# Nanobody substitutions against a Marinicauda S4 domain protein

An arginine on a strand of the target, an RNA-binding S4 domain-containing protein from Marinicauda, met the starting nanobody in three ways: a salt bridge, a hydrogen bond and side-chain packing. Every structure and binding effect described here was computed rather than measured.

Target sequence: MPQALGIQPGHRRREGVSEAGLDKPSSQRCDLWLFRARFFKSRAAATRFVDAGHVRVDRFGQIQRIERASFAVRPADILIFVIGQTALRLRVEDLADRRGPAREAQALYERLDQTM

Starting nanobody: QVQLVESGGGVVQPGRSLRLSCAASGSIGILDIMGWYRQAPGKQRELVASIYTRTGDTNYADSVKGRFTISRDNSKNTMYLQMNSLKPEDTAVYYCYAIFLVRDEGGTLILGDYWGQGTQVTVSS

Structure prediction before any mutation:
């Protein structure tokens, strides 16, 4: 019951940090992820696209329409949507903490829509 | 627009088989995903099986793996669900589901979701 004097685990922690210095969320808003993955040039465009019901998610074999831009995507989710003339099926490989350069963005997903 | 018509439901004894069919009609676009959902009384609708037409990838609910097989006939936009070794817990209304790539009035390529009316499958002794 008594803890070590002068030091208490977690008494001062950054918001959103679950342990000392590691800040890795398990999910991320769909609109934010799409923006950081560089499918949209603005967050607002991504938000409108997702809110319009244009994205489906396949999660554990269950396909559903994402109805709100705030829907939390996770690694292993498969996202299905159309950009321009391209129908995309992407596995989420990682979540992003920023909108980085194209090479970093491409590492966030794997394209599954190509077999030809 | 797209119309999905299911057939093949019925009443059967445990251990028997049924084959469901779903025919897609309507001149609107390219079939991208087809699948079967089911809903038992008092339960949420659940995916049973799906197939991605461009890659041939399939998914099955754990409860039906090894017993059910989804397949399609590309020339007819028709999908089949072969249901073997049926169990009472497979009793449900089965719905055909499809996603097509379609063009809206402005020529933009979009996804359209379509559902059949459902067909009853009852497995009882």
């Amino acid at each position: 019951m008594p803890q070590a004097l002068g030091i208490q685990p977690g008494h001062r922690r950054r918001e959103g940090v679950s342990e000392a210095g590691l800040d890795k969320p398990s999910s991320q808003r769909c609109d934010l992820w799409l923006f950081r993955a560089r499918f949209f040039k603005s967050r607002a465009a991504a938000t409108r696209f997702v809110d319009a019901g244009h994205v489906r998610v396949d999660r554990f074999g269950q396909i559903q329409r994402i109805e709100r831009a705030s829907f939390a995507v996770r690694p292993a989710d498969i996202l299905i949507f159309v950009i321009g003339q391209t129908a995309l099926r992407l596995r989420v490989e990682d979540l992003a903490d920023r909108r980085g350069p194209a090479r970093e963005a491409q590492a966030l997903y794997e394209r599954l829509d190509q077999t030809m | 627009q797209v119309q999905l018509v299911e057939s093949g439901g019925g009443v059967v004894q445990p251990g028997r088989s049924l084959r469901l069919s779903c025919a897609a009609s309507g001149s609107i676009g390219i079939l991208d995903i087809m699948g079967w959902y089911r809903q038992a009384p008092g339960k949420q609708r659940e995916l049973v099986a799906s197939i991605y037409t461009r890659t041939g990838d399939t998914n099955y609910a754990d409860s039906v793996k090894g017993r059910f097989t989804i397949s399609r006939d590309n020339s007819k936009n028709t999908m089949y669900l072969q249901m073997n070794s049926l169990k009472p817990e497979d009793t449900a209304v089965y719905y055909c589901y499809a996603i097509f790539l379609v063009r809206d009035e402005g020529g933009t390529l979009i996804l359209g979701d379509y559902w059949g009316q459902g067909t009853q499958v009852t497995v009882s002794s």

Numbering is sequential along each chain and follows no antibody scheme. Substituted residues belong to the binder, and the partners they touch belong to the target. Each mutant was compared with the parent sequence, the best design up to that point.

## Y52→D

Y52 in CDR2 hydrogen-bonded to target D58 and packed against I80 and R89. With aspartate there, computed binding fell sharply, and no reliable pose emerged. Losing the ring and placing a negative charge near D58 were plausible causes.

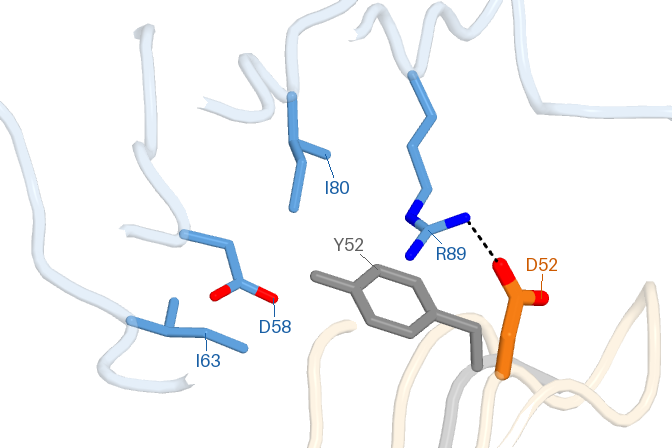
Y52→D, with the old side chain in gray, the new one in orange, and target D58, I63, I80 and R89 in blue. These views use one predicted model apiece and draw its polar contacts as dashes; the description keeps to bonds found in a majority of the models.

## I33→T + T55→F + R103→G + G112→P

I33 grazed target I63 and I80, T55 rested on T115, R103 hydrogen-bonded to Q85, and G112 had no steady partner. The mutant was far inferior by the score. It could not be placed with confidence, and no single substitution could be blamed.

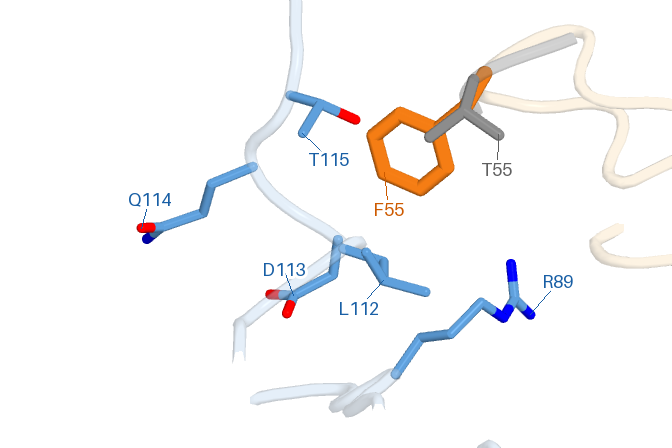
T55→F beside target R89, D113, Q114 and T115.

## L109→E

L109 in CDR3 lay against target V82 and Q85. Glutamate was predicted to impair binding severely. The complex was left uncertain, but a charge probably suited the nonpolar surface of V82 poorly.

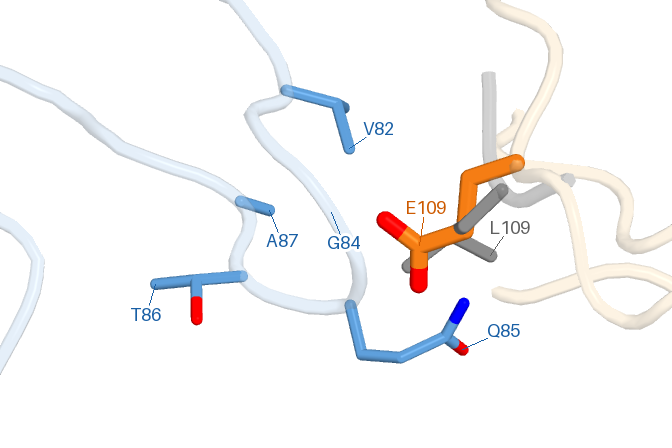
L109→E laid onto the parent's pose, near target V82, Q85 and A87.

## D32→Y

D32 in CDR1 only brushed target I80. The predicted effect of tyrosine was positive, and this mutant became the parent sequence. Y32 packed against I80, A87 and T115, suggesting that its ring covered a largely nonpolar patch that the short, charged aspartate had left unused.

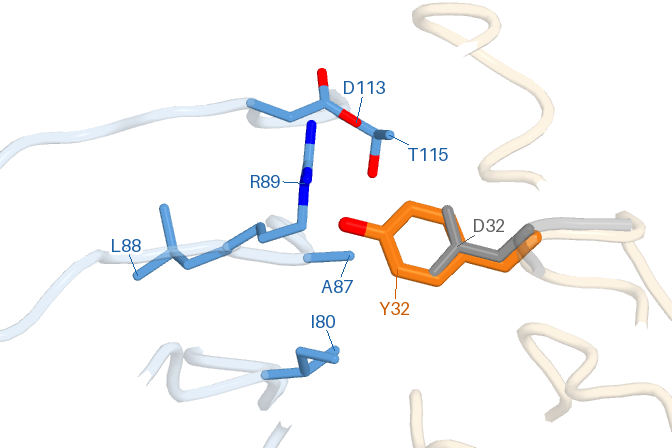
D32→Y among target I80, A87, R89 and T115.

## L109→S

Serine replaced the leucine that lay against target V82 and Q85. Computed binding went down. S109 touched and hydrogen-bonded to Q85 but no longer reached V82, while binder R54 lost its packing on T115 and binder L111 its packing on R56. The new hydrogen bond apparently did not repay these losses.

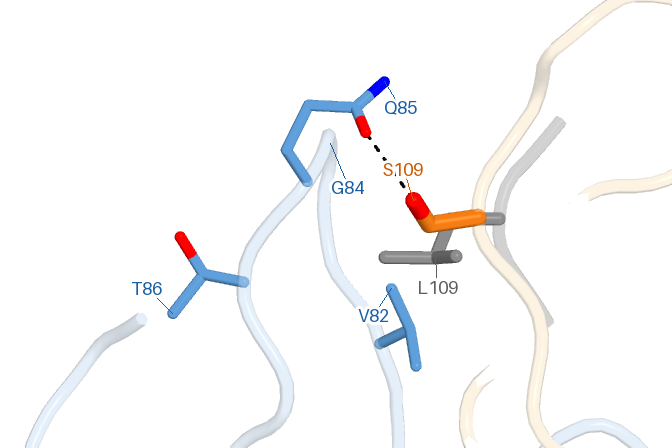
L109→S next to target V82, G84, Q85 and T86.

## L111→E

L111 in CDR3 made a backbone hydrogen bond to target R56 and nestled against R56, I80 and V82. By the model, the mutant was much less likely to bind. E111 formed a salt bridge with R56 and still touched V82, but lost the backbone bond and the I80 contact. A nonpolar fit seemed to be worth more here than an extra charge pair.

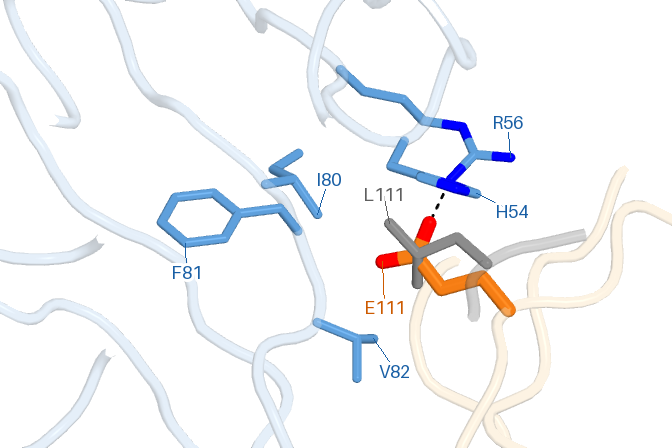
L111→E with target R56, I80 and V82.

## T53→I

T53 in CDR2 had no lasting contact with the target. Isoleucine was superior by the score and was carried forward. I53 had no steady partner either, so the contacts did not explain the gain.

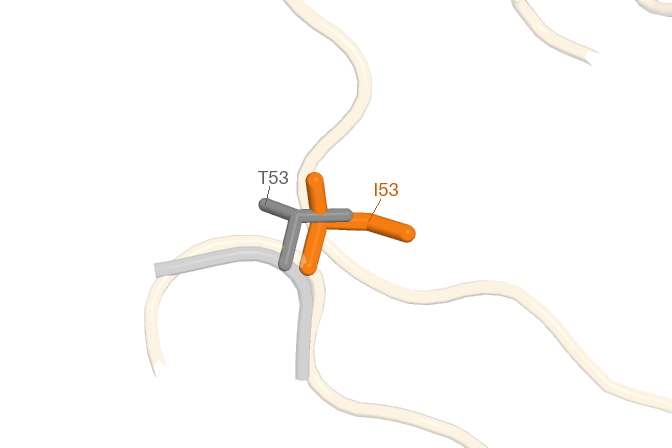
T53→I, with no target residue near enough to be drawn.

## I28→G + I33→L + L101→I + T108→I

I33 packed against target I63 and L101 against A87, whereas I28 and T108 made no steady contact. Together the substitutions were predicted to improve binding, and all four entered the parent sequence.

I101 kept the A87 contact, and L33 only skimmed I63. Binder I110 gained packing on H54, binder L47 moved its packing from Q62 to I63, and binder Y52 lost its hydrogen bond to D58. The benefit may have come from this resettling, but could not be assigned to one substitution.

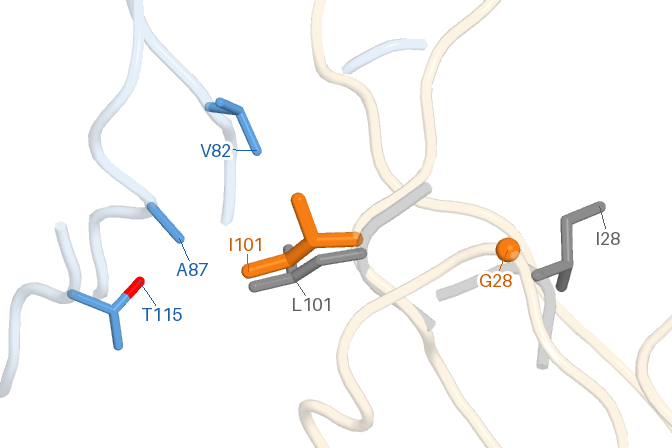
L101→I and I28→G, shown with target V82, A87 and T115.

## R54→S + T55→S + D57→Y + D113→T

R54 formed a salt bridge with target D113 and a hydrogen bond to the Q114 backbone. T55 hydrogen-bonded to R89 and touched target D113. D57 paired with R89, and the binder's own D113 with R56 and R65. The predicted effect was strongly negative. No dependable pose remained, plausibly because three salt-bridging side chains had gone at once.

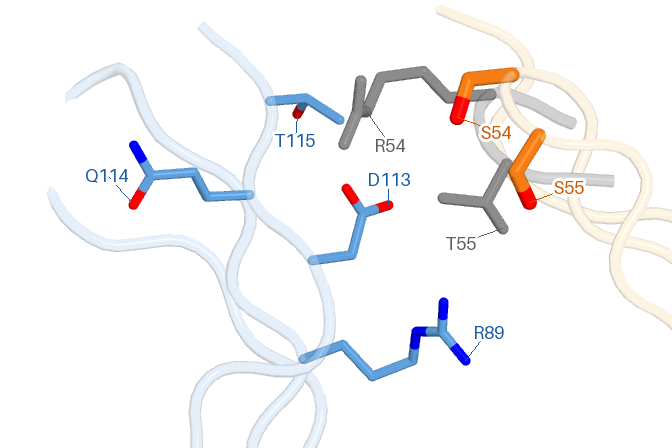
R54→S and T55→S laid onto the parent's pose, near target R89, D113 and Q114.

## Y32→P + I108→S + I110→L + L111→F

Y32 covered target I80, A87 and T115, I108 had no steady partner, I110 touched H54, and L111 engaged R56, I80 and V82. Computed binding dropped steeply. P32 and S108 made no lasting contact, and L110 merely grazed H54 and V82. F111 reached I80, F81, V82 and A87 but let go of R56. Losing either the tyrosine packing or this hold on R56 could have contributed.

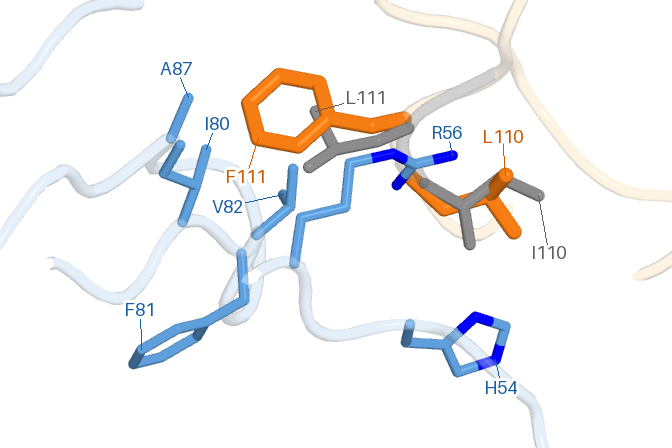
L111→F and I110→L with target H54, R56, I80 and V82.

## Y32→W + Y52→N + N59→S + I101→F

Y32 lay on target I80, A87 and T115, Y52 on I80 and R89, and I101 on A87, while N59 hydrogen-bonded to the G61 backbone. By the score, this mutant was greatly inferior.

The pose shifted. W32 packed against I80, R89 and target D113, N52 hydrogen-bonded to that aspartate, F101 touched V82, A87 and T115, and S59 had no steady partner. Binder L47 lost its contacts with Q62 and I63. The bulkier rings may have displaced the nanobody, although the loss of Y52 offered another explanation.

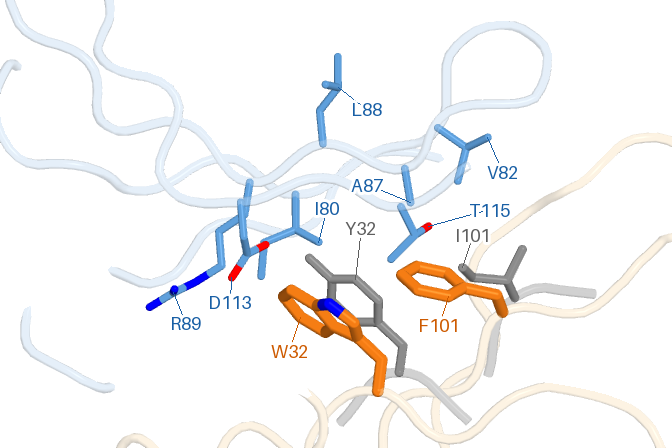
Y32→W and I101→F among target I80, V82, A87, R89, D113 and T115.

## R54→S

R54, which paired with target D113 and bonded to the Q114 backbone, was replaced on its own. Computed binding was essentially unchanged, and the parent sequence was kept. S54 only brushed target D113 and T115, but binder Y32 gained a hydrogen bond to that aspartate and binder Y52 one to D58. These may have compensated. R54→S alone was therefore unlikely to explain the earlier large loss in which it took part.

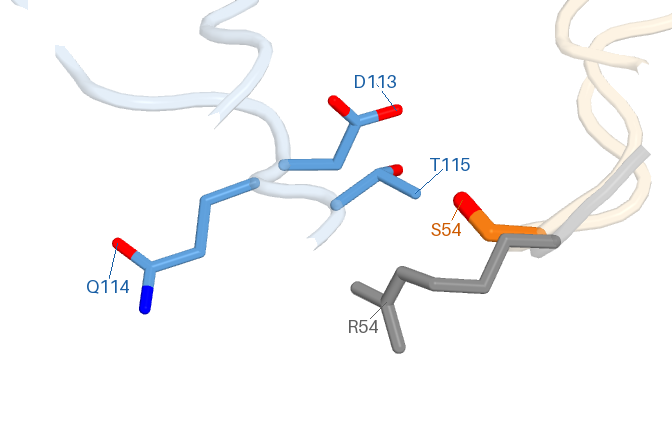
R54→S beside target D113, Q114 and T115.

## N59→Q

N59 in CDR2 hydrogen-bonded to the backbone of target G61. The predicted effect of the longer amide was about neutral, and it was not retained. Q59 bonded to D58 instead, apparently an even trade.

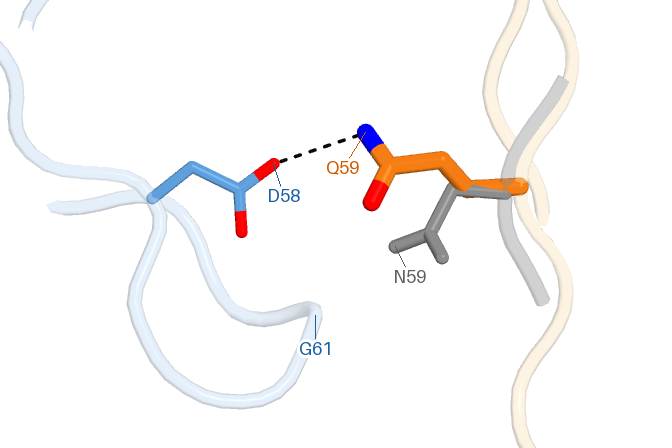
N59→Q near target D58 and G61.

## Y32→D + R54→S + L109→A + L111→V

Y32 touched target I80, A87 and T115, and R54 engaged target D113 and Q114. L109 rested on Q85, and L111 on R56, I80 and V82. The combination was predicted to impair binding greatly, and it yielded no trustworthy pose. Since R54→S alone had been tolerated, shrinking the three packing side chains was the likelier cause.

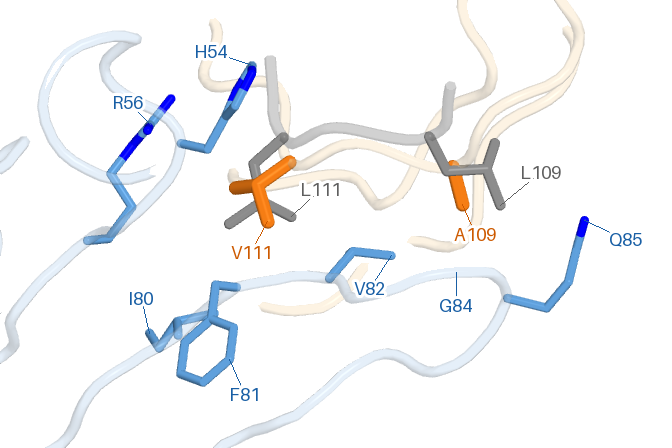
L111→V and L109→A with target R56, I80, V82 and Q85.

## Y32→Q + L33→F + Y52→M + L109→I

Both tyrosines packed against target I80, with Y32 also on A87 and T115 and Y52 on R89. L33 grazed I63, and L109 touched Q85. The model made this mutant far less likely to bind and could not place it reliably. Removing both rings from I80 was a possible reason, though no substitution was isolated.

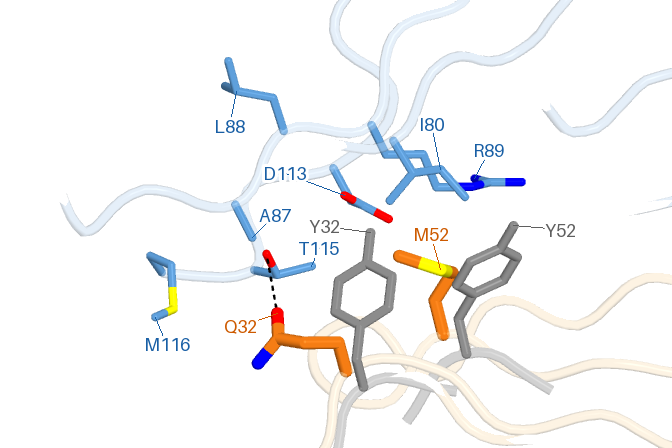
Y32→Q and Y52→M near target I80, A87, R89 and T115.

## D57→E + I110→V + G112→N + D113→N

D57 formed a salt bridge with target R89, and binder D113 did so with R56 and R65. I110 lay against H54, and G112 skimmed R56. Computed binding went down markedly, with no convincing pose. Neutralizing the partner of two arginines may have mattered most, but the other substitutions could not be excluded.

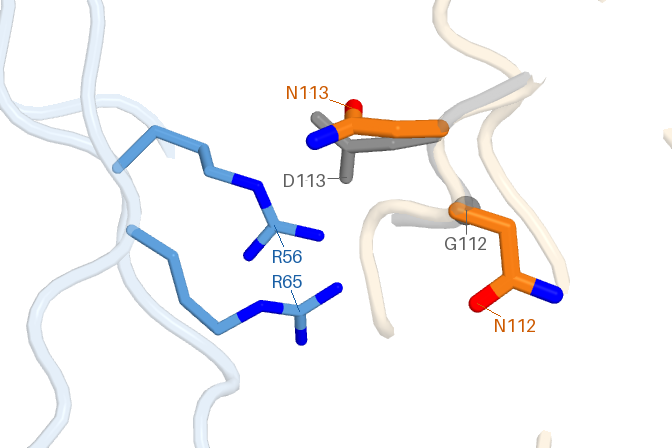
D113→N and G112→N laid onto the parent's pose, beside target R56 and R65.

## The resulting design

The best design carried I28→G + D32→Y + I33→L + T53→I + L101→I + T108→I. It was far superior to the starting nanobody by the score, and its interface was predicted with confidence.

Final sequence: QVQLVESGGGVVQPGRSLRLSCAASGSGGILYLMGWYRQAPGKQRELVASIYIRTGDTNYADSVKGRFTISRDNSKNTMYLQMNSLKPEDTAVYYCYAIFIVRDEGGILILGDYWGQGTQVTVSS

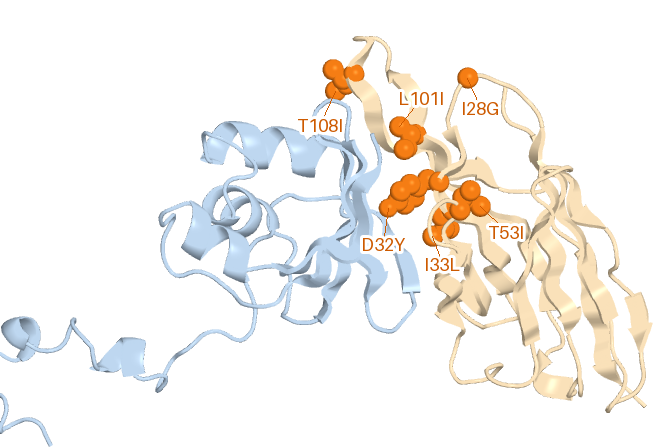
The whole final complex, with the target in pale blue, the binder in pale orange and side chains that differ from the start as orange spheres.

The predictions favored aromatic and aliphatic cover for target I80, V82, A87 and their surroundings: tyrosines at binder positions 32 and 52, and leucines at 109 and 111. Single substitutions supported each choice. The predictions also favored keeping binder D57 opposite R89 and binder D113 opposite R56 and R65, although that evidence came only from combined substitutions. Framework residues Y37 and L47 held target I63 and Q62 but were never varied, while binder position 54 tolerated serine and 59 glutamine.

The changes to avoid, by the model, were acidic side chains at 52, 109 or 111, even where a salt bridge could form, serine at 109, and combinations that removed the tyrosines or the arginine-paired aspartates.